Biochemist: Which surface of the target does the binder cover?

Structural biologist: Mainly a loop and the strands flanking it, on a Streptomyces protein of peptidase inhibitor family I36. The binder is a nanobody, numbered sequentially along its chain. Both the complexes and the binding outcomes are computed, not measured.

Biochemist: The target sequence is: MSKARLAGTVAAVAAAVALGCGTGTEAQAAAPTSPSAVSPQVTSCPAASGYACFWVNSYRGGTMGKVSGDNPDFRYVHNTSGCTEYPGSWNDCISSVENQGTQCTVFFYSDAQYLGTRHSLSIGDRVNDFSLPSSQGGYNDPNFNDAISSNSWC

The starting nanobody is: QVKLQESGGGLVQPGGSLRLSCASSVPLSSIIGMGWYRQAPGKQRELVAGITKDGDIAYADSVKGRFTISRDDAKNTVFLQMNSLTTEDTAVYYCNANYRYGGDHSSYWGQGTQVTVSS

A model of the two together, with the target as the first chain:
Amino acid sequence: MSKARLAGTVAAVAAAVALGCGTGTEAQAAAPTSPSAVSPQVTSCPAASGYACFWVNSYRGGTMGKVSGDNPDFRYVHNTSGCTEYPGSWNDCISSVENQGTQCTVFFYSDAQYLGTRHSLSIGDRVNDFSLPSSQGGYNDPNFNDAISSNSWC
Amino acid sequence: QVKLQESGGGLVQPGGSLRLSCASSVPLSSIIGMGWYRQAPGKQRELVAGITKDGDIAYADSVKGRFTISRDDAKNTVFLQMNSLTTEDTAVYYCNANYRYGGDHSSYWGQGTQVTVSS
Repeated sequence: MSKARLAGTVAAVAAAVALGCGTGTEAQAAAPTSPSAVSPQVTSCPAASGYACFWVNSYRGGTMGKVSGDNPDFRYVHNTSGCTEYPGSWNDCISSVENQGTQCTVFFYSDAQYLGTRHSLSIGDRVNDFSLPSSQGGYNDPNFNDAISSNSWC
Repeated sequence: QVKLQESGGGLVQPGGSLRLSCASSVPLSSIIGMGWYRQAPGKQRELVAGITKDGDIAYADSVKGRFTISRDDAKNTVFLQMNSLTTEDTAVYYCNANYRYGGDHSSYWGQGTQVTVSS
């Protein structure tokens, strides 16, 4: 208990404070004492599994889900994570994708019933961030983040 | 290239009915999903009703029980029967379709048809 306030931090920082910059800057607690909680762990999509895999966060972050067939409405694709709009589902919850199917391209749609904007993903490919340009492996579509509502194959 | 032509919009009194049609330049068997969106002034476009190639249908909560989507494969046409219309249904209605085959295609959209519900 004594060790109350450890210091500070570090912190005790005389000048950097006024920044309102917020947010957990690396400088603040970065090096020191406890490893910032979480090692970035990525749940792997099993290679050549026949699944299309997807994650709550970009760069395969957070909970992973997977599908092997066509799904016209991701409100009915079960999800154990805490996506808030439709608890228990993958609707509007996905920020990165990977195709480990063995037969063909997977398509993702921004609306149910295979409607809205469509983006494709070839066998073996991954999109870590939908906003990146196509030349950098994205879809050039920041509005596709948290928008996927259906998928089809081929 | 898919071309979509909407028809059937117009002016109607509250409680009235309209039937929208969206004719496709390709067979409906070539379309994986087809449906209707609407955009009221100052609002974002919203999905109203959709039907898949396998016949799965979904509706927006605001139109369930009043609107019915259907298709006629022989005429390459999807219909939206709109009953019990209210002033809140006033919007431009757009047909949307995604082609079943091919690569990374954009959606295809009609030009829109105005529906106005006013007394």

Take S107L in the binder's CDR3, where serine hydrogen-bonds to the backbone of target G116. Does predicted binding go down?

Structural biologist: No, it goes up, and this design becomes the reference. Leucine packs against target L115, while binder N98 gains a hydrogen bond to target Y109. Nonpolar contact seems to outweigh the bonds to G116 lost here and at binder N96 and N98.

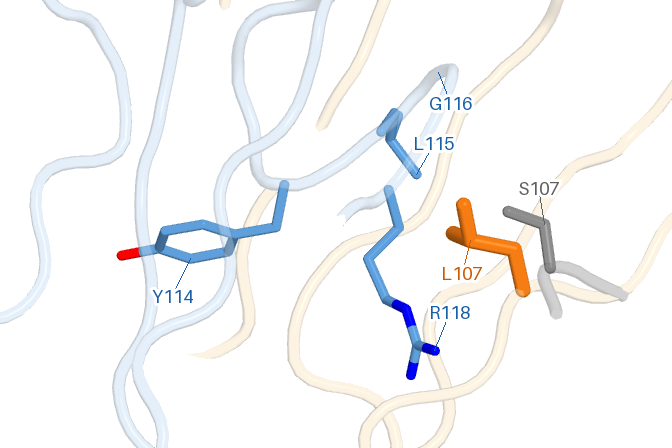
S107L beside target L115 and G116, the old binder laid onto the new pose, with the old side chain gray, the new orange and target residues blue. These views use one predicted model apiece and draw its polar contacts as dashes; only those that persist from model to model count as bonds in the text.

Biochemist: In CDR3, G103 grazes target F107 and C154. H105 packs on both, hydrogen-bonds to target Y109 and S152, and bonds through its backbone to R118. Can G103D+H105Y be regarded as beneficial?

Structural biologist: No, it is predicted to be highly detrimental. Y105 only packs on target R118, and D103 takes over the backbone bond. Losing histidine's polar contacts may be responsible, though the mutations aren't separated.

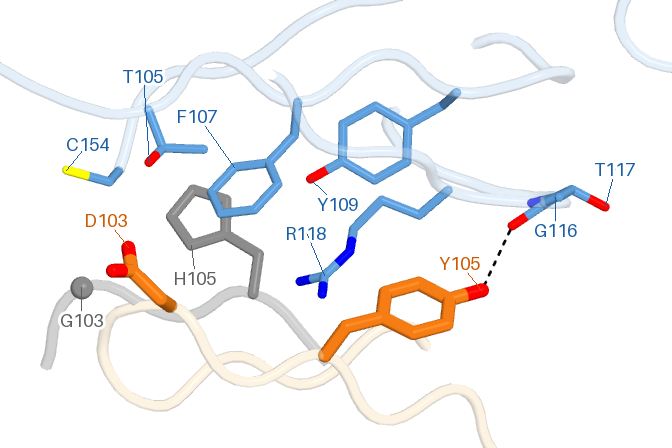
G103D+H105Y near target F107, Y109 and R118.

Biochemist: Would D54R+L107S make the binder better? D54 in CDR2 has no stable contact, and L107 rests on target L115.

Structural biologist: Probably not; it looks far worse, with no reliable modelled complex. Serine gives up the leucine packing, but the starting design docks with serine, so arginine may contribute too.

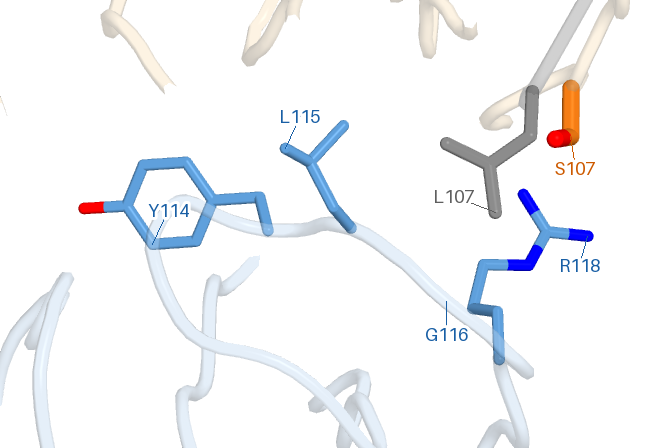
L107S near target L115 and G116.

Biochemist: N96 in CDR3 lightly brushes target L115 and G116. Would N96D be a gain or a loss?

Structural biologist: A large predicted loss, without a credible pose. Aspartate keeps the shape but cannot donate a side-chain hydrogen bond, and its charge probably sits badly against leucine and backbone.

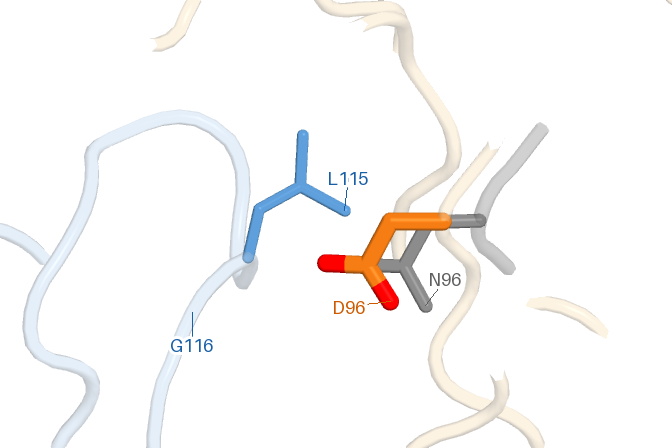
N96D beside target L115 and G116.

Biochemist: M34 in CDR1 just reaches target L115, which L107 packs against. Would ordering M34V+L107T give me a better binder?

Structural biologist: No, a worse one is expected. V34 still grazes L115, but T107 only skims target G116, and binder N98 and H105 lose their bonds to target Y109. Threonine may be too short to replace leucine.

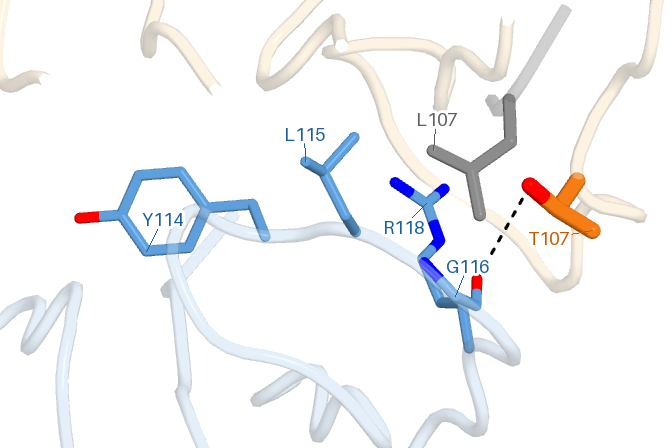
L107T near target L115 and G116.

Biochemist: D104 in CDR3 forms a salt bridge with target R118, and H105 bonds to target Y109 and S152. Is D104N+H105L worth pursuing?

Structural biologist: No, it is predicted to bind far worse. L105 keeps the F107 packing and the backbone bond, but the salt bridge and histidine's side-chain bonds disappear. Either loss could matter.

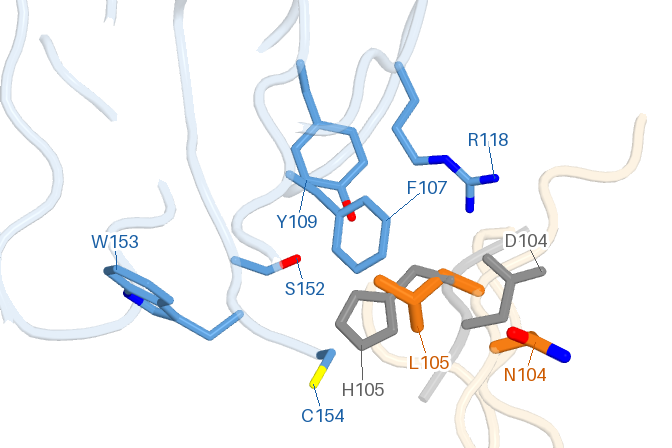
D104N+H105L near target F107, Y109, R118 and S152.

Biochemist: G103 has only glancing contact with target F107 and C154. Does predicted binding fall after G103N?

Structural biologist: No, it stays about level, so the reference stands. Asparagine packs on C154, apparently to little benefit. There is room for a side chain here.

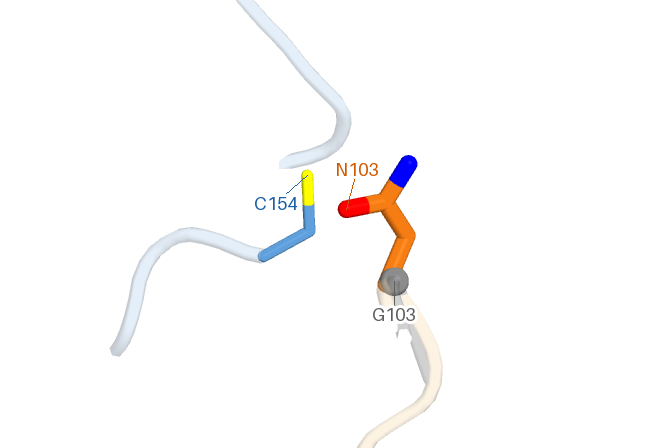
G103N beside target C154.

Biochemist: K53 in CDR2 has no lasting contact, and S106 in CDR3 hardly meets target R118. Can K53L+S106T be considered beneficial?

Structural biologist: Yes, the prediction improves, and both enter the reference. Neither new residue holds on to the target, so direct contacts don't explain it. Binder N96 regains its bond to the target G116 backbone, perhaps through a shift in the loop.

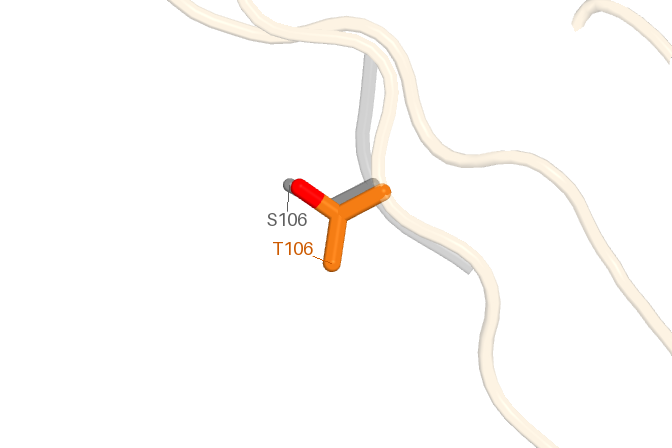
S106T, with no target residue close enough to draw.

Biochemist: Would H105W make the binder better? The histidine packs on target F107 and C154 and bonds to Y109 and S152.

Structural biologist: Probably not; it looks far worse. Tryptophan keeps the F107 packing and the backbone bond to R118, but loses both side-chain bonds. Tyrosine and leucine lose them too, suggesting that this site needs histidine's small polar ring.

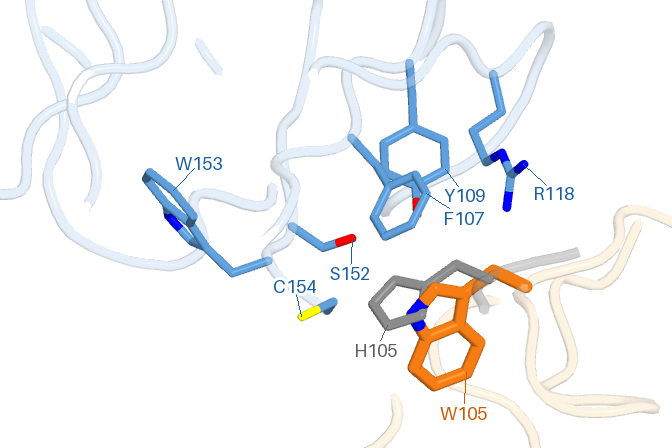
H105W near target F107, Y109 and S152.

Biochemist: G35 in CDR1 lies just within reach of target L115. Is G35R a gain or a loss?

Structural biologist: A large loss in the prediction, with no dependable pose. Glycine probably leaves space for the target loop that a long, charged side chain would fill.

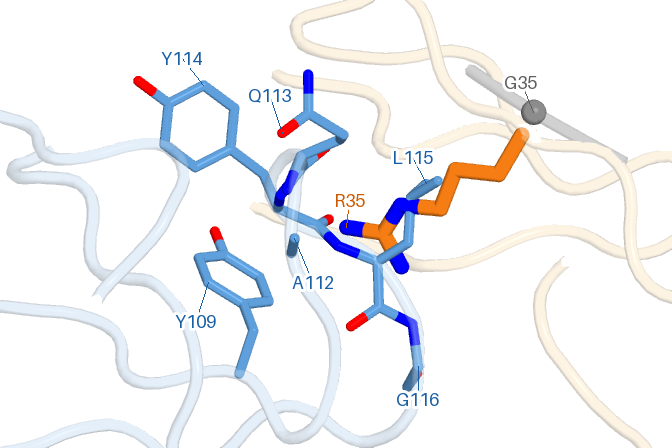
G35R laid onto the earlier design's pose, near target Y114, L115 and G116.

Biochemist: I32 in CDR1 packs against target Y114, and A58 in CDR2 against target Q113. Would ordering I32Y+A58L give me a better binder?

Structural biologist: Yes, a better one is predicted, and it becomes the reference. Y32 keeps the Y114 contact, reaches target S152 and hydrogen-bonds to target D70. L58 stays on Q113, which gains a bond from the backbone of binder G50. The larger side chains plausibly cover more surface, but I can't divide the credit.

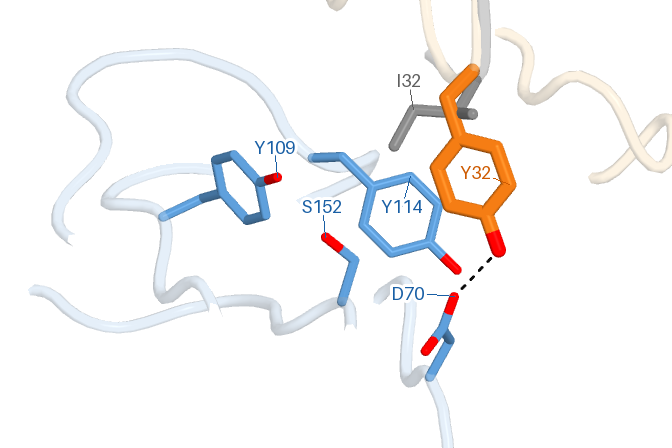
I32Y beside target D70, Y114 and S152.

Biochemist: D56 in CDR2 bonds through its backbone to target Q113. N98 in CDR3 bonds to target Y109 and the backbone of Y114, and packs on Y114. Is D56N+N98V worth pursuing?

Structural biologist: No, predicted binding is far worse, and no convincing complex emerges. Valine cannot make the amide's bonds, whereas N56 could still offer its backbone. That points to N98V, though it isn't isolated.

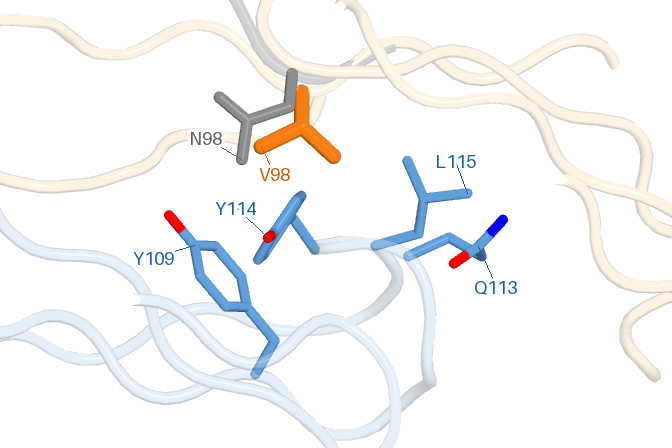
N98V laid onto the earlier design's pose, near target Y109 and Y114.

Biochemist: M34 grazes target L115, and D54 has no regular partner. Does M34V+D54G lower predicted binding?

Structural biologist: No, it stays about level, and neither is kept. V34 still grazes L115 and G54 has no stable contact, so both positions seem peripheral.

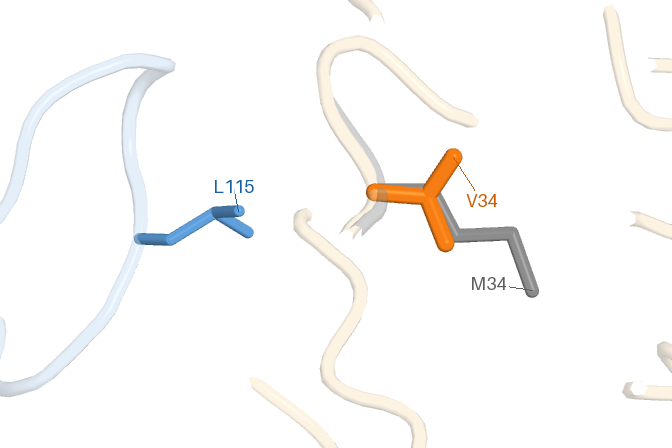
M34V beside target L115.

Biochemist: Can M34V+R100K be regarded as beneficial? M34 has that light contact with target L115, and R100 in CDR3 has none that persists.

Structural biologist: No, it is predicted to be inconsequential. V34 behaves as before, and K100 keeps the charge while merely brushing target C154. Valine's apparent tolerance suggests that L107T caused the earlier drop with M34V+L107T.

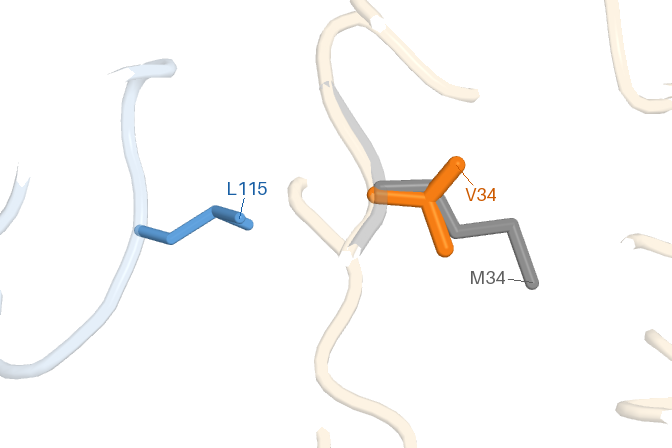
M34V, from M34V+R100K, beside target L115.

Biochemist: Would D54G alone make the binder better, given that the aspartate has no stable contact?

Structural biologist: Probably not; it looks unchanged, and the reference stays. Glycine finds no partner either, so the acidic side chain appears dispensable.

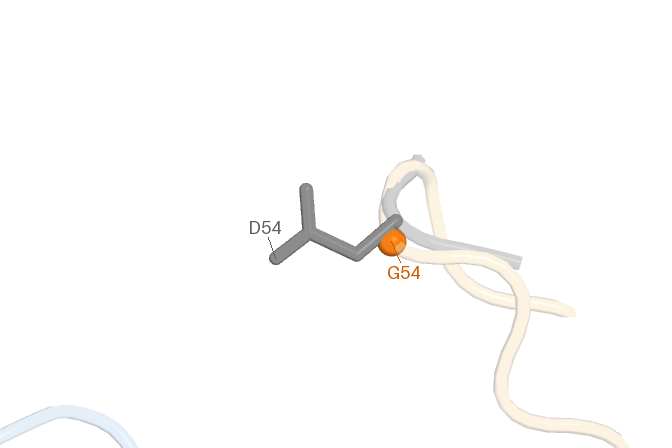
D54G, with no target residue close enough to draw.

Biochemist: Which design is best overall?

Structural biologist: The one carrying I32Y+K53L+A58L+S106T+S107L. It is predicted to bind far better than the start, with a confidently modelled interface.

Its sequence is: QVKLQESGGGLVQPGGSLRLSCASSVPLSSIYGMGWYRQAPGKQRELVAGITLDGDILYADSVKGRFTISRDDAKNTVFLQMNSLTTEDTAVYYCNANYRYGGDHTLYWGQGTQVTVSS

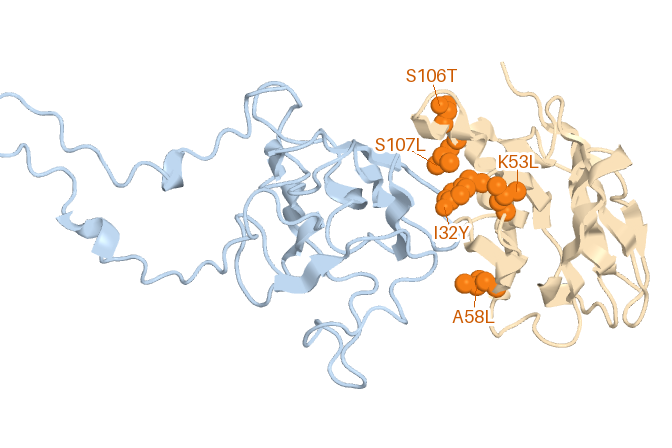
The final complex, target pale blue and binder pale orange, with side chains that differ from the start as orange spheres.

Biochemist: So what does this target want from a binder?

Structural biologist: The predictions favor nonpolar packing around its Q113 to G116 loop, combined with well-placed hydrogen bonds. Binder L107 covers target L115, as does framework Y37, which also bonds to target D111. Binder Y32 and L58, favored as a pair, meet target Y114 and Q113. Neutral amides at binder 96 and 98 bond to the loop's backbone. Binder H105 links target Y109 and S152, while binder D104 pairs with target R118.

On the binder, the predictions argue against replacing H105, putting an acid at 96 or arginine at 35, and probably against shortening L107 or removing the amide at 98. Positions 34, 54, 100 and 103 tolerate some substitutions, but show no predicted gain.